Mutational analysis of a nanobody designed against FeoA

Target, the Fe2+ transport system protein FeoA from Azospirillaceae: MKLSTLRRGQQARIHQINASDSLTRKLLEMGLEEGMDVTLLHEGPIARDPIAIRIAGDRVIALRRRDADAIHLSPLS

Starting nanobody: QVQLVESGGGLVQAGGSLRLSCAASGNISNINGVGWYRQTPGSQRELVATIARLYGDYAGNTNYVDSVKGRFTISGDNAKNTVYLQMSSLKPEDTAVYYCNLQAFYQREAGPVDYWGQGTQVTVSS

The predicted pose of the binder on its target:
């Protein structure tokens, strides 16, 4: 499933980041890596955009929903 | 510890333009976005426009309600910690107090923390 489809409060694991080189670099600089657990915290009030996620249990970052389409998740169970 | 100051409101004739500013001060490292809201007496605050602060910058992820599309433009200046609302083709219906809302996320919070400015009056005369 894609990160863009994650529901508020739902947790999953980053399986694959299939993004352009520039977006991949920015995600890595923010500390987002394959194998990390993510939780959706918030969706913006218009068009559910942007999204805010917690990664590695302690950091919060924001993404555009269209950029989240490039991040593929696996269920934790 | 975020403070917001709106400015740029005033009286303008229909068809005119104004630019509102929302300057943020304090500890802003966790800011995810800024919204402009407006309120008339007797009504709830109405969302007008949002801009996201993504990847450490106001990167043009903007959204507008239908009633202002094509007339209002939200933008940000990360170096000045200021977000703007450029309002054009103003109508009497745009008369309201305009509020800046800043949303931040912190490690221990399940949801956003909202900060509000004091508001700036916009009055559009016919």
């Amino acid at each position: 499933m894609k990160l863009s489809t994650l529901r508020r409060g739902q947790q999953a694991r980053i399986h694959q980041i299939n993004a352009s080189d520039s977006l991949t670099r920015k995600l890595l600089e923010m500390g987002l890596e394959e194998g990390m657990d993510v939780t959706l915290l918030h969706e913006g009030p218009i068009a559910r955009d942007p999204i805010a996620i917690r990664i590695a249990g302690d950091r919060v970052i924001a993404l555009r929903r269209r950029d989240a389409d490039a991040i593929h998740l696996s269920p934790l169970s | 510890q975020v403070q917001l100051v709106e400015s740029g409101g005033g009286l303008v004739q229909a068809g005119g333009s104004l630019r509102l500013s929302c300057a943020a001060s304090g500890n802003i490292s966790n800011i995810n976005g800024v919204g402009w809201y407006r309120q008339t007496p007797g009504s709830q605050r109405e969302l007008v426009a949002t801009i996201a602060r993504l990847y450490g910058d106001y990167a043009g992820n903007t959204n507008y309600v239908d009633s202002v599309k094509g007339r209002f433009t939200i933008s940000g200046d990360n170096a000045k910690n200021t977000v703007y609302l450029q309002m054009s083709s103003l109508k009497p219906e745009d008369t309201a107090v305009y509020y800046c809302n800043l949303q931040a996320f912190y490690q221990r919070e399940a949801g956003p923390v909202d900060y509000w400015g004091q508001g700036t009056q916009v009055t559009v005369s016919s």

The target site spans helix residues (including K26, M30 and D67), strand residues (L41, H42, D49, P50, A52, R54 and R59 to L63) and loop residues (R8, P45, I46, D58 and R64). Numbering is sequential along each chain, without an antibody scheme. All structures and binding outcomes are computed predictions, untested by experiment. Each variant is compared with its parent, the best design up to that point. The first parent is the starting nanobody, which cannot be placed reliably on the target.

1. Once G33I in CDR1 and Q103E and Q107D in CDR3 are made, the binder is predicted to grip the target far more tightly than the parent does. A defined complex appears. I33 rests against target P50, supplying nonpolar surface that glycine lacks, and E103 hydrogen-bonds to target H42. D107 lies against target R59 and hydrogen-bonds to the backbone of V60. The individual contributions are unresolved, and all three mutations are carried forward.

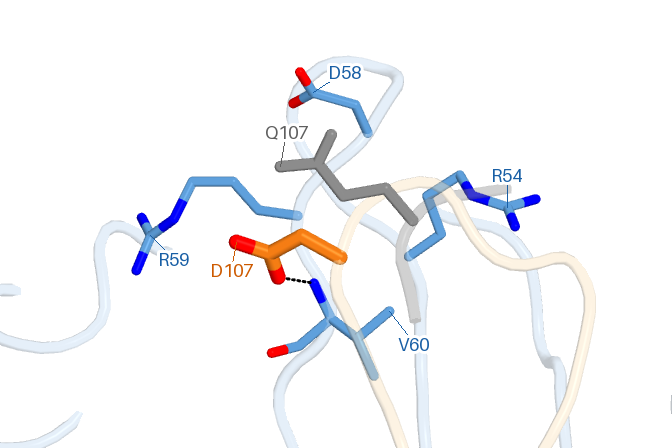
Q107D beside target R54, D58, R59 and V60, with the old side chain gray, the new one orange and target residues blue. These views use one predicted model apiece and draw its polar contacts as dashes; the text follows the consensus of the predictions, so the two can differ.

2. Bearing L54Y in CDR2 and E103T and D107W in CDR3, the binder is predicted to bind much less strongly. No reliable complex is obtained. In the parent, L54 nestles against target P50, A62 and L63, where tyrosine may be too bulky. The other mutations remove the acidic groups near target H42 and R59, so the cause is ambiguous.

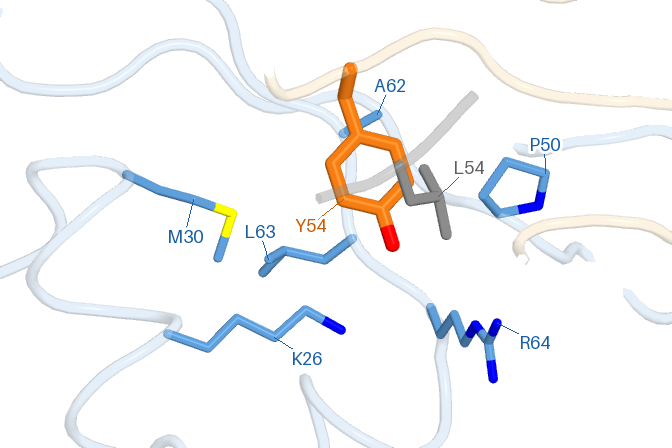
L54Y with target P50, A62, L63 and R64.

3. The CDR3 combination E103L, D107K and R108Y is predicted to be highly unfavorable for binding. L103 still meets target H42 but cannot hydrogen-bond to it. K107 loses the bond to the target V60 backbone and brings positive charge near R59. Y108 only brushes target D58, with which R108 forms a salt bridge and a backbone hydrogen bond. Poorer charge matching is a plausible explanation.

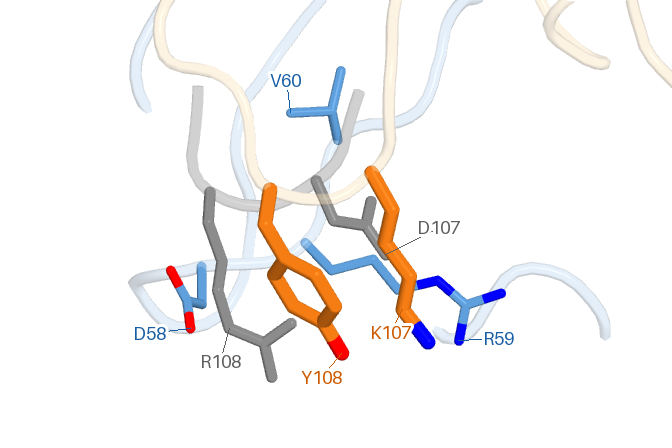
D107K and R108Y with target D58, R59 and V60.

4. With I31V made in CDR1, the modelled grip is far looser than the parent's. I31 contacts target A62, whereas valine, one carbon shorter, contacts V60 and I61. The position may need isoleucine's full reach to sit well against this strand, although the contacts alone do not explain so large a loss.

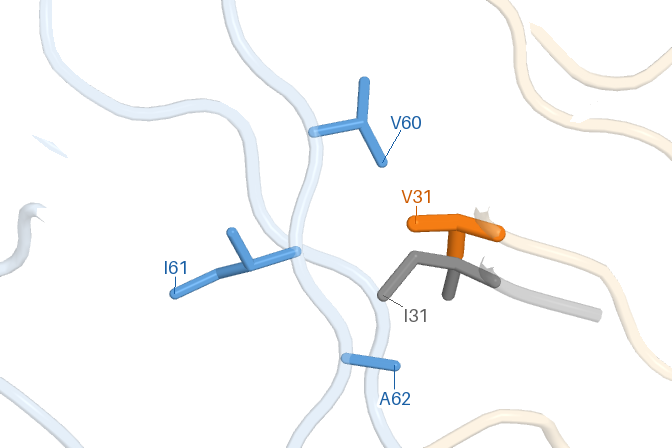
I31V with target V60, I61 and A62.

5. Carrying I33F in CDR1 and Y106K and D107E in CDR3, the binder is expected to bind much less strongly. Its placement becomes uncertain. Phenylalanine may crowd target P50, and glutamate may be too long to preserve the bond from D107 to the target V60 backbone. Y106 only grazes V60, but lysine adds positive charge near an arginine-rich surface. Any of these could be responsible.

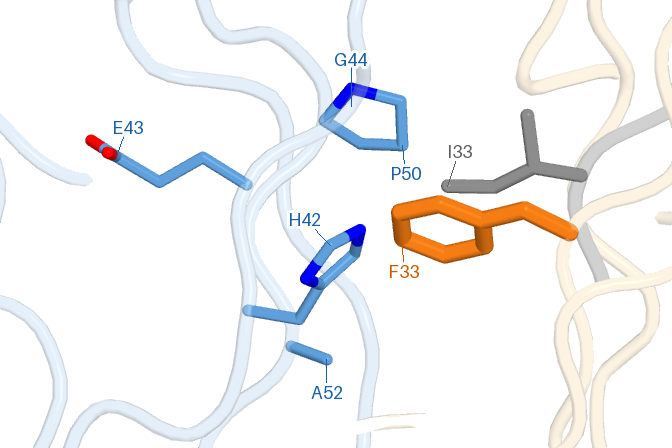
I33F with target H42, G44, P50 and A52.

6. Y55D in CDR2 together with E109D in CDR3 is predicted to be roughly neutral for binding. D55 gives up the tyrosine's contact with target M30 and finds no stable partner. D109 lacks the backbone-mediated hydrogen bond of E109 to target R54, and binder N61 loses its bond to target D49. Why these losses cost so little is unclear. The parent is retained.

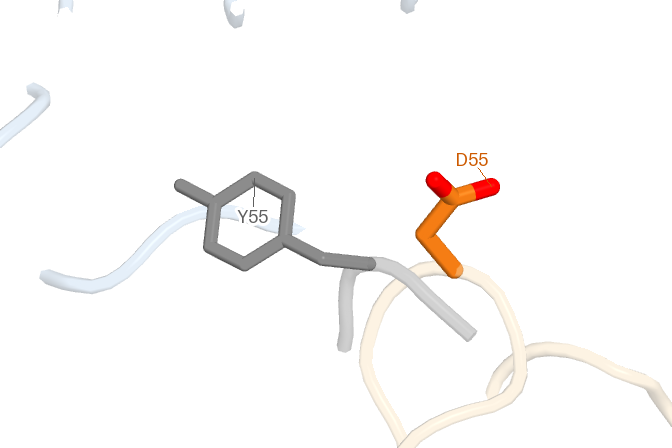
Y55D, with the old binder laid onto the new pose and no target residue close enough to draw.

7. Once I33Q in CDR1 and A52Y in CDR2 are made, the binder is expected to hold the target far more loosely. It no longer adopts a well-defined position. Both original residues lie against target P50. A polar amide and a large aromatic ring probably suit this proline less well than compact aliphatic groups do, but their effects are not separated.

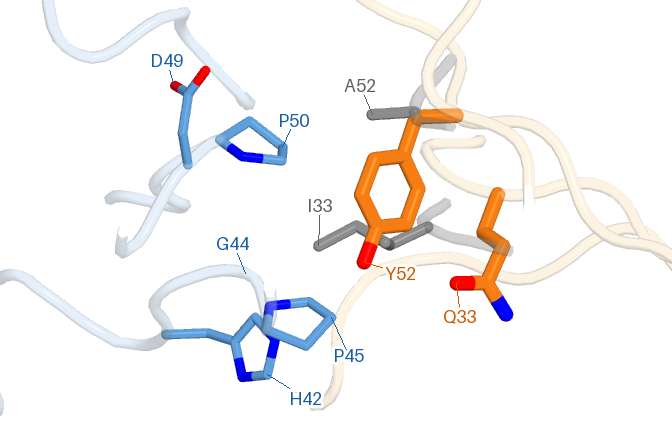
A52Y and I33Q with target H42, P45, D49 and P50.

8. Bearing A110E in CDR3, the binder binds with essentially unchanged predicted strength. A110 only skims target L41 and R54, while glutamate forms a salt bridge with R54. The cost of stripping water from both charges may offset the new pairing. The mutation is not kept.

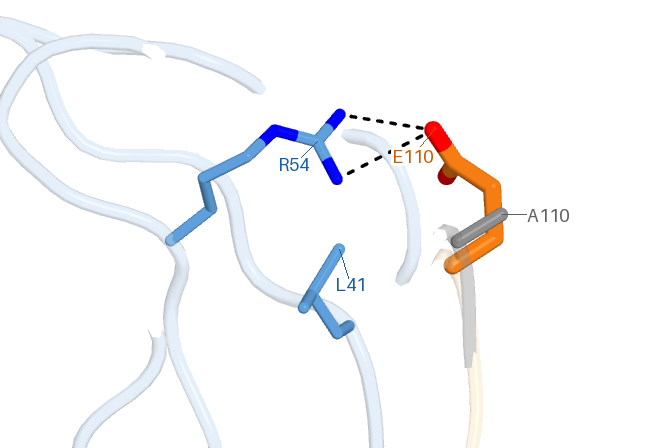
A110E with target L41 and R54.

9. G111E, also in CDR3, is predicted to be favorable for binding. Glycine has no persistent target contact, whereas glutamate reaches target R8 and forms a salt bridge. Binder E109 loses its backbone-mediated bond to target R54, but engaging an additional loop of the target appears to outweigh this. The variant becomes the parent.

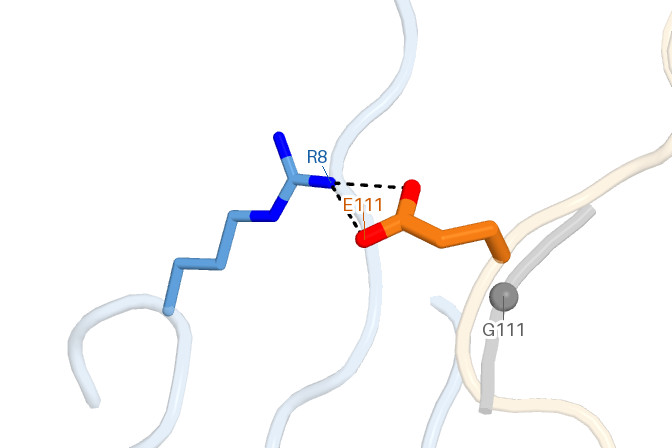
G111E with target R8.

10. With V113I made in CDR3, the predicted grip is about as tight as the parent's. Neither side chain maintains contact with the target, so the extra carbon presumably has nothing to act on. V113 stays.

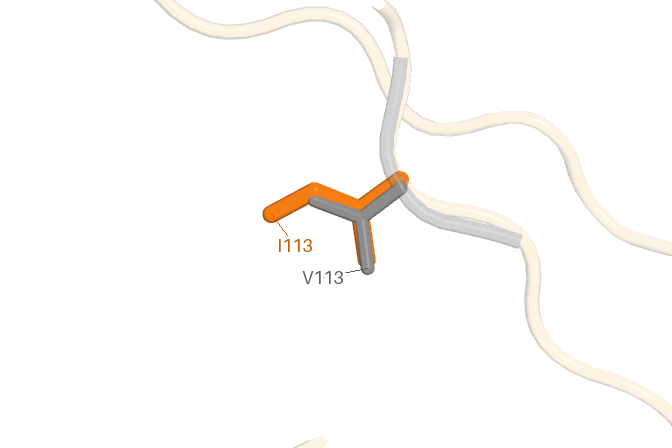
V113I, with no target residue close enough to draw.

11. Carrying I31L in CDR1 and L54F and Y55G in CDR2, the binder is predicted to bind much less strongly. No dependable binding geometry emerges. In this parent, I31 contacts target I61, L54 contacts P50, A62 and L63, and Y55 lies along helix residues K26 and M30. Altered branching, added bulk and a deleted ring could each contribute. Because Y55 was replaced at little apparent cost in variant 6, positions 31 and 54 are the likelier causes.

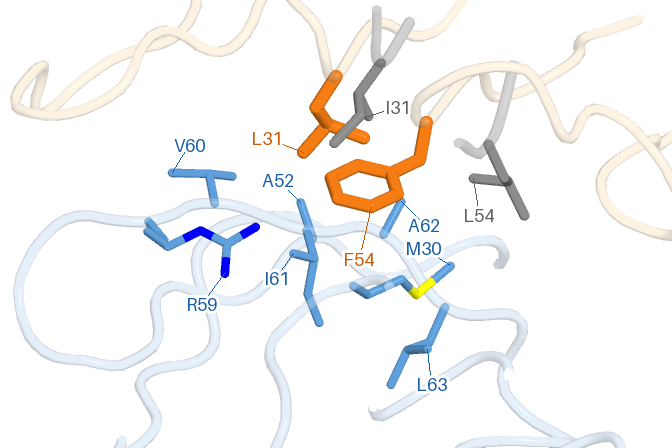
I31L and L54F with target M30, V60, I61, A62 and L63.

12. E103Q combined with E109R, both in CDR3, is predicted to be favorable for binding. Q103, the starting residue, lacks the hydrogen bond to target H42 and only lightly meets H42 and P45. R109, like the glutamate before it, merely grazes target L41 and V60. These contacts do not explain the gain, although they suggest that the bond from position 103 is dispensable. Both mutations are carried forward.

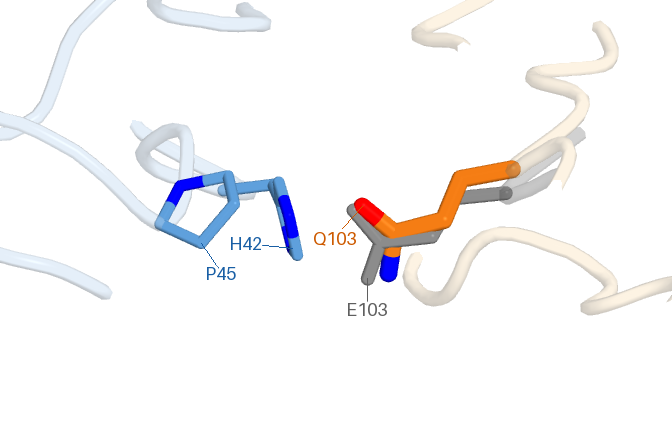
E103Q with target H42 and P45.

13. Once P112D is made in CDR3, the binder is predicted to grip far more loosely than the parent does. Proline rests against target H42, and aspartate trades this contact for a salt bridge with R8. Binder N63, Q103 and R109 gain hydrogen bonds, while binder T50 loses contact with target I46 and binder A59 loses its backbone bond to target R64. The added polar interactions apparently cannot replace the proline's packing or its restraint on the loop.

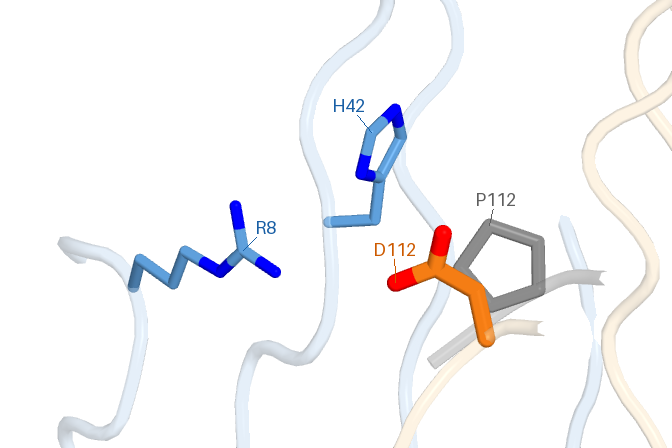
P112D with target R8 and H42.

14. Bearing P112S at the same CDR3 position, the binder is expected to bind much less strongly. Serine keeps no lasting target contact. In CDR2, Y55 loses its contact with target L63 and its hydrogen bond to D67, and A59 again loses its bond to target R64. Since charged and neutral replacements both disturb CDR2, the proline probably helps position the binder as a whole.

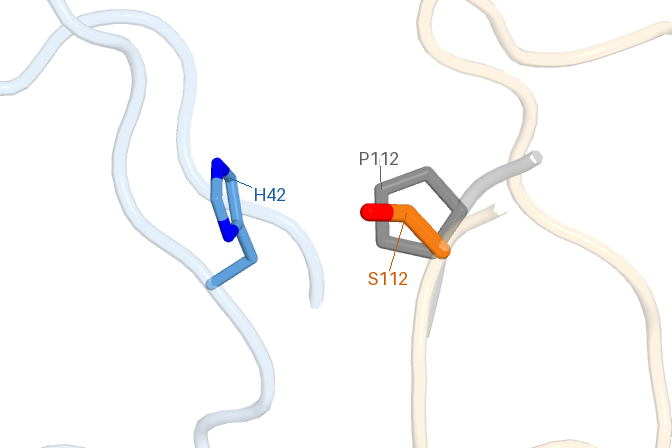
P112S with target H42.

15. The CDR2 combination T50M, A52Y and L54Q is predicted to be highly unfavorable for binding. The binder shifts on the target. M50 extends the threonine's contacts with target P45 and I46 to P50, and Y52 touches target A62 as well as P50. Q54 hydrogen-bonds to the target A62 backbone but gives up the leucine's contacts with P50, L63 and R64. Despite new hydrogen bonds elsewhere, binder Y55 loses target K26, M30 and L63. The added bulk may push CDR2 out of place.

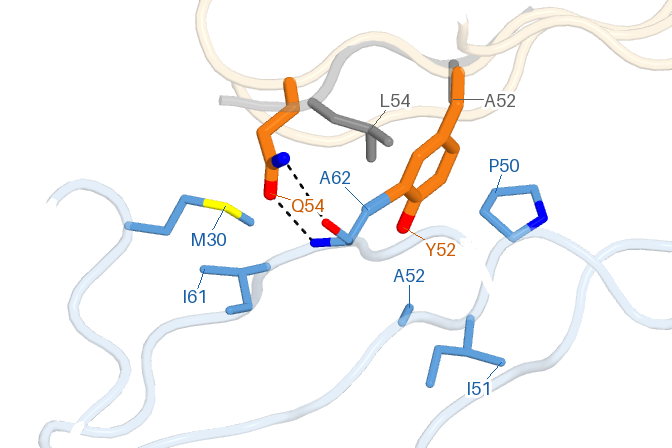
L54Q and A52Y with target M30, P50, I61 and A62, the old binder being laid onto the new pose.

16. With D107Y, R108A and R109N made in CDR3, the modelled grip is far looser than the parent's. Y107 lies against target D58 and R59 but lacks the bond to the V60 backbone. A108 loses both the packing and the backbone hydrogen bond with target D58, and N109 remains peripheral. Binder N61 also loses its bond to target D49. As in variant 3, detachment of positions 107 and 108 from their hydrogen-bond partners is a likely factor.

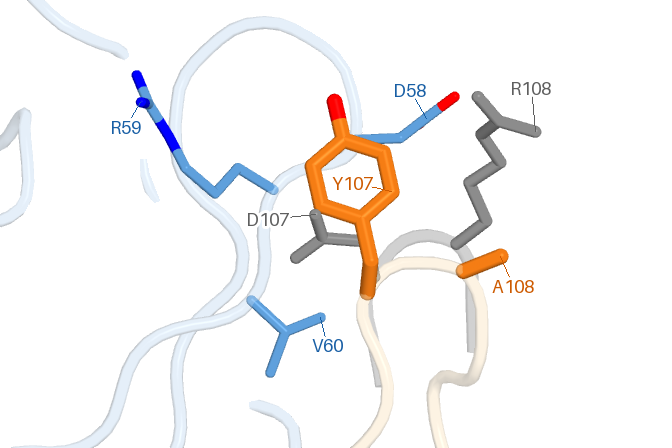
D107Y and R108A with target D58, R59 and V60.

17. Carrying A110L in CDR3, the binder is predicted to bind less strongly. Leucine loses even the light contact that alanine makes with target L41 and R54, and binder A59 loses its backbone bond to target R64. Glutamate was tolerated here, so size alone is an unlikely cause. A large nonpolar group may simply suit the neighborhood of R54 poorly.

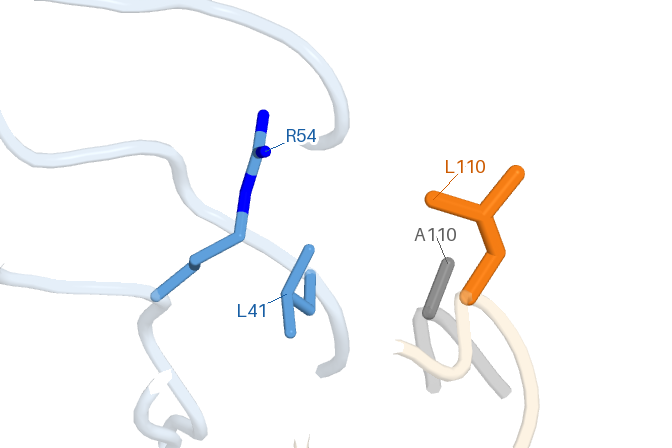
A110L with target L41 and R54.

18. T50V in CDR2 with F105I and Y106N in CDR3 is predicted to be highly unfavorable for binding. V50 preserves the contacts with target P45 and I46, and N106 stays marginal to target V60. F105 spans target H42, A52 and V60, whereas isoleucine retains only A52. Binder N61 switches its hydrogen bond from target D49 to R64, and binder L54 and D107 lose target L63 and R59, respectively. Loss of the broad aromatic ring is the most plausible cause, though it is not isolated.

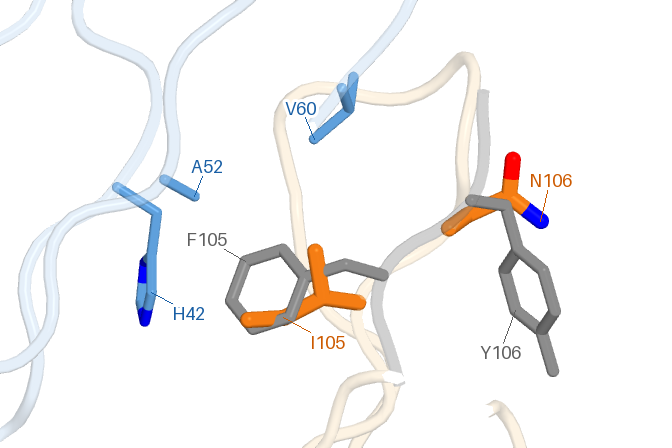
F105I and Y106N with target H42, A52 and V60.

The best design overall is variant 12, which differs from the start by G33I, Q107D, E109R and G111E. Its interface is modelled with confidence, and it is predicted to bind far more strongly than the starting nanobody.

Final sequence: QVQLVESGGGLVQAGGSLRLSCAASGNISNINIVGWYRQTPGSQRELVATIARLYGDYAGNTNYVDSVKGRFTISGDNAKNTVYLQMSSLKPEDTAVYYCNLQAFYDRRAEPVDYWGQGTQVTVSS

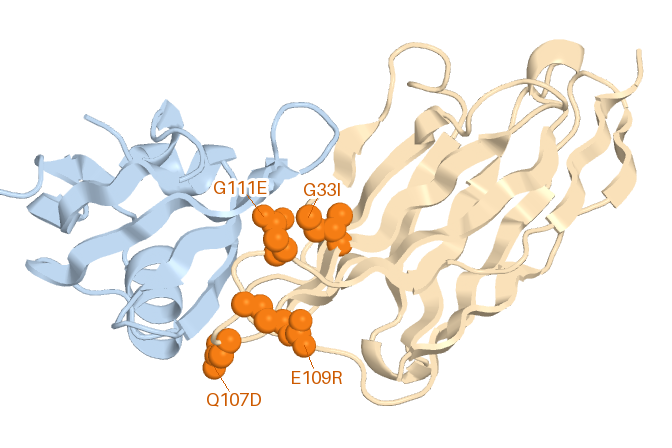
The final complex, with the target pale blue, the binder pale orange and side chains that differ from the start as orange spheres.

The predictions favor a closely fitted nonpolar center. Binder I33, A52 and L54 surround target P50, binder I31 meets target I61, and binder F105 covers target H42, A52 and V60. Binder L47, T50, N63 and V65 cover the loop containing target I46. Single mutations most clearly support isoleucine at 31 and proline at 112, beside target H42. The other preferences rest on modelled contacts and combined mutations.

Around this center, the predictions favor short, acidic D107 by target R59 and the V60 backbone, R108 against target D58, and E111 paired with target R8. Binder N61 and N63 hydrogen-bond to target D49. Binder Y55 reaches target K26, M30 and D67, although an earlier parent tolerates its replacement alongside E109D. Position 110 accepts alanine or glutamate, and position 113 valine or isoleucine.

The predictions disfavor bulkier or polar side chains around target P50, shortening binder I31, replacing P112, placing leucine at 110, and abandoning the hydrogen bonds of D107 and R108. A new salt bridge is not sufficient in itself: it improves predicted binding at position 111, leaves it unchanged at 110, and accompanies a large loss at 112, where it displaces the proline.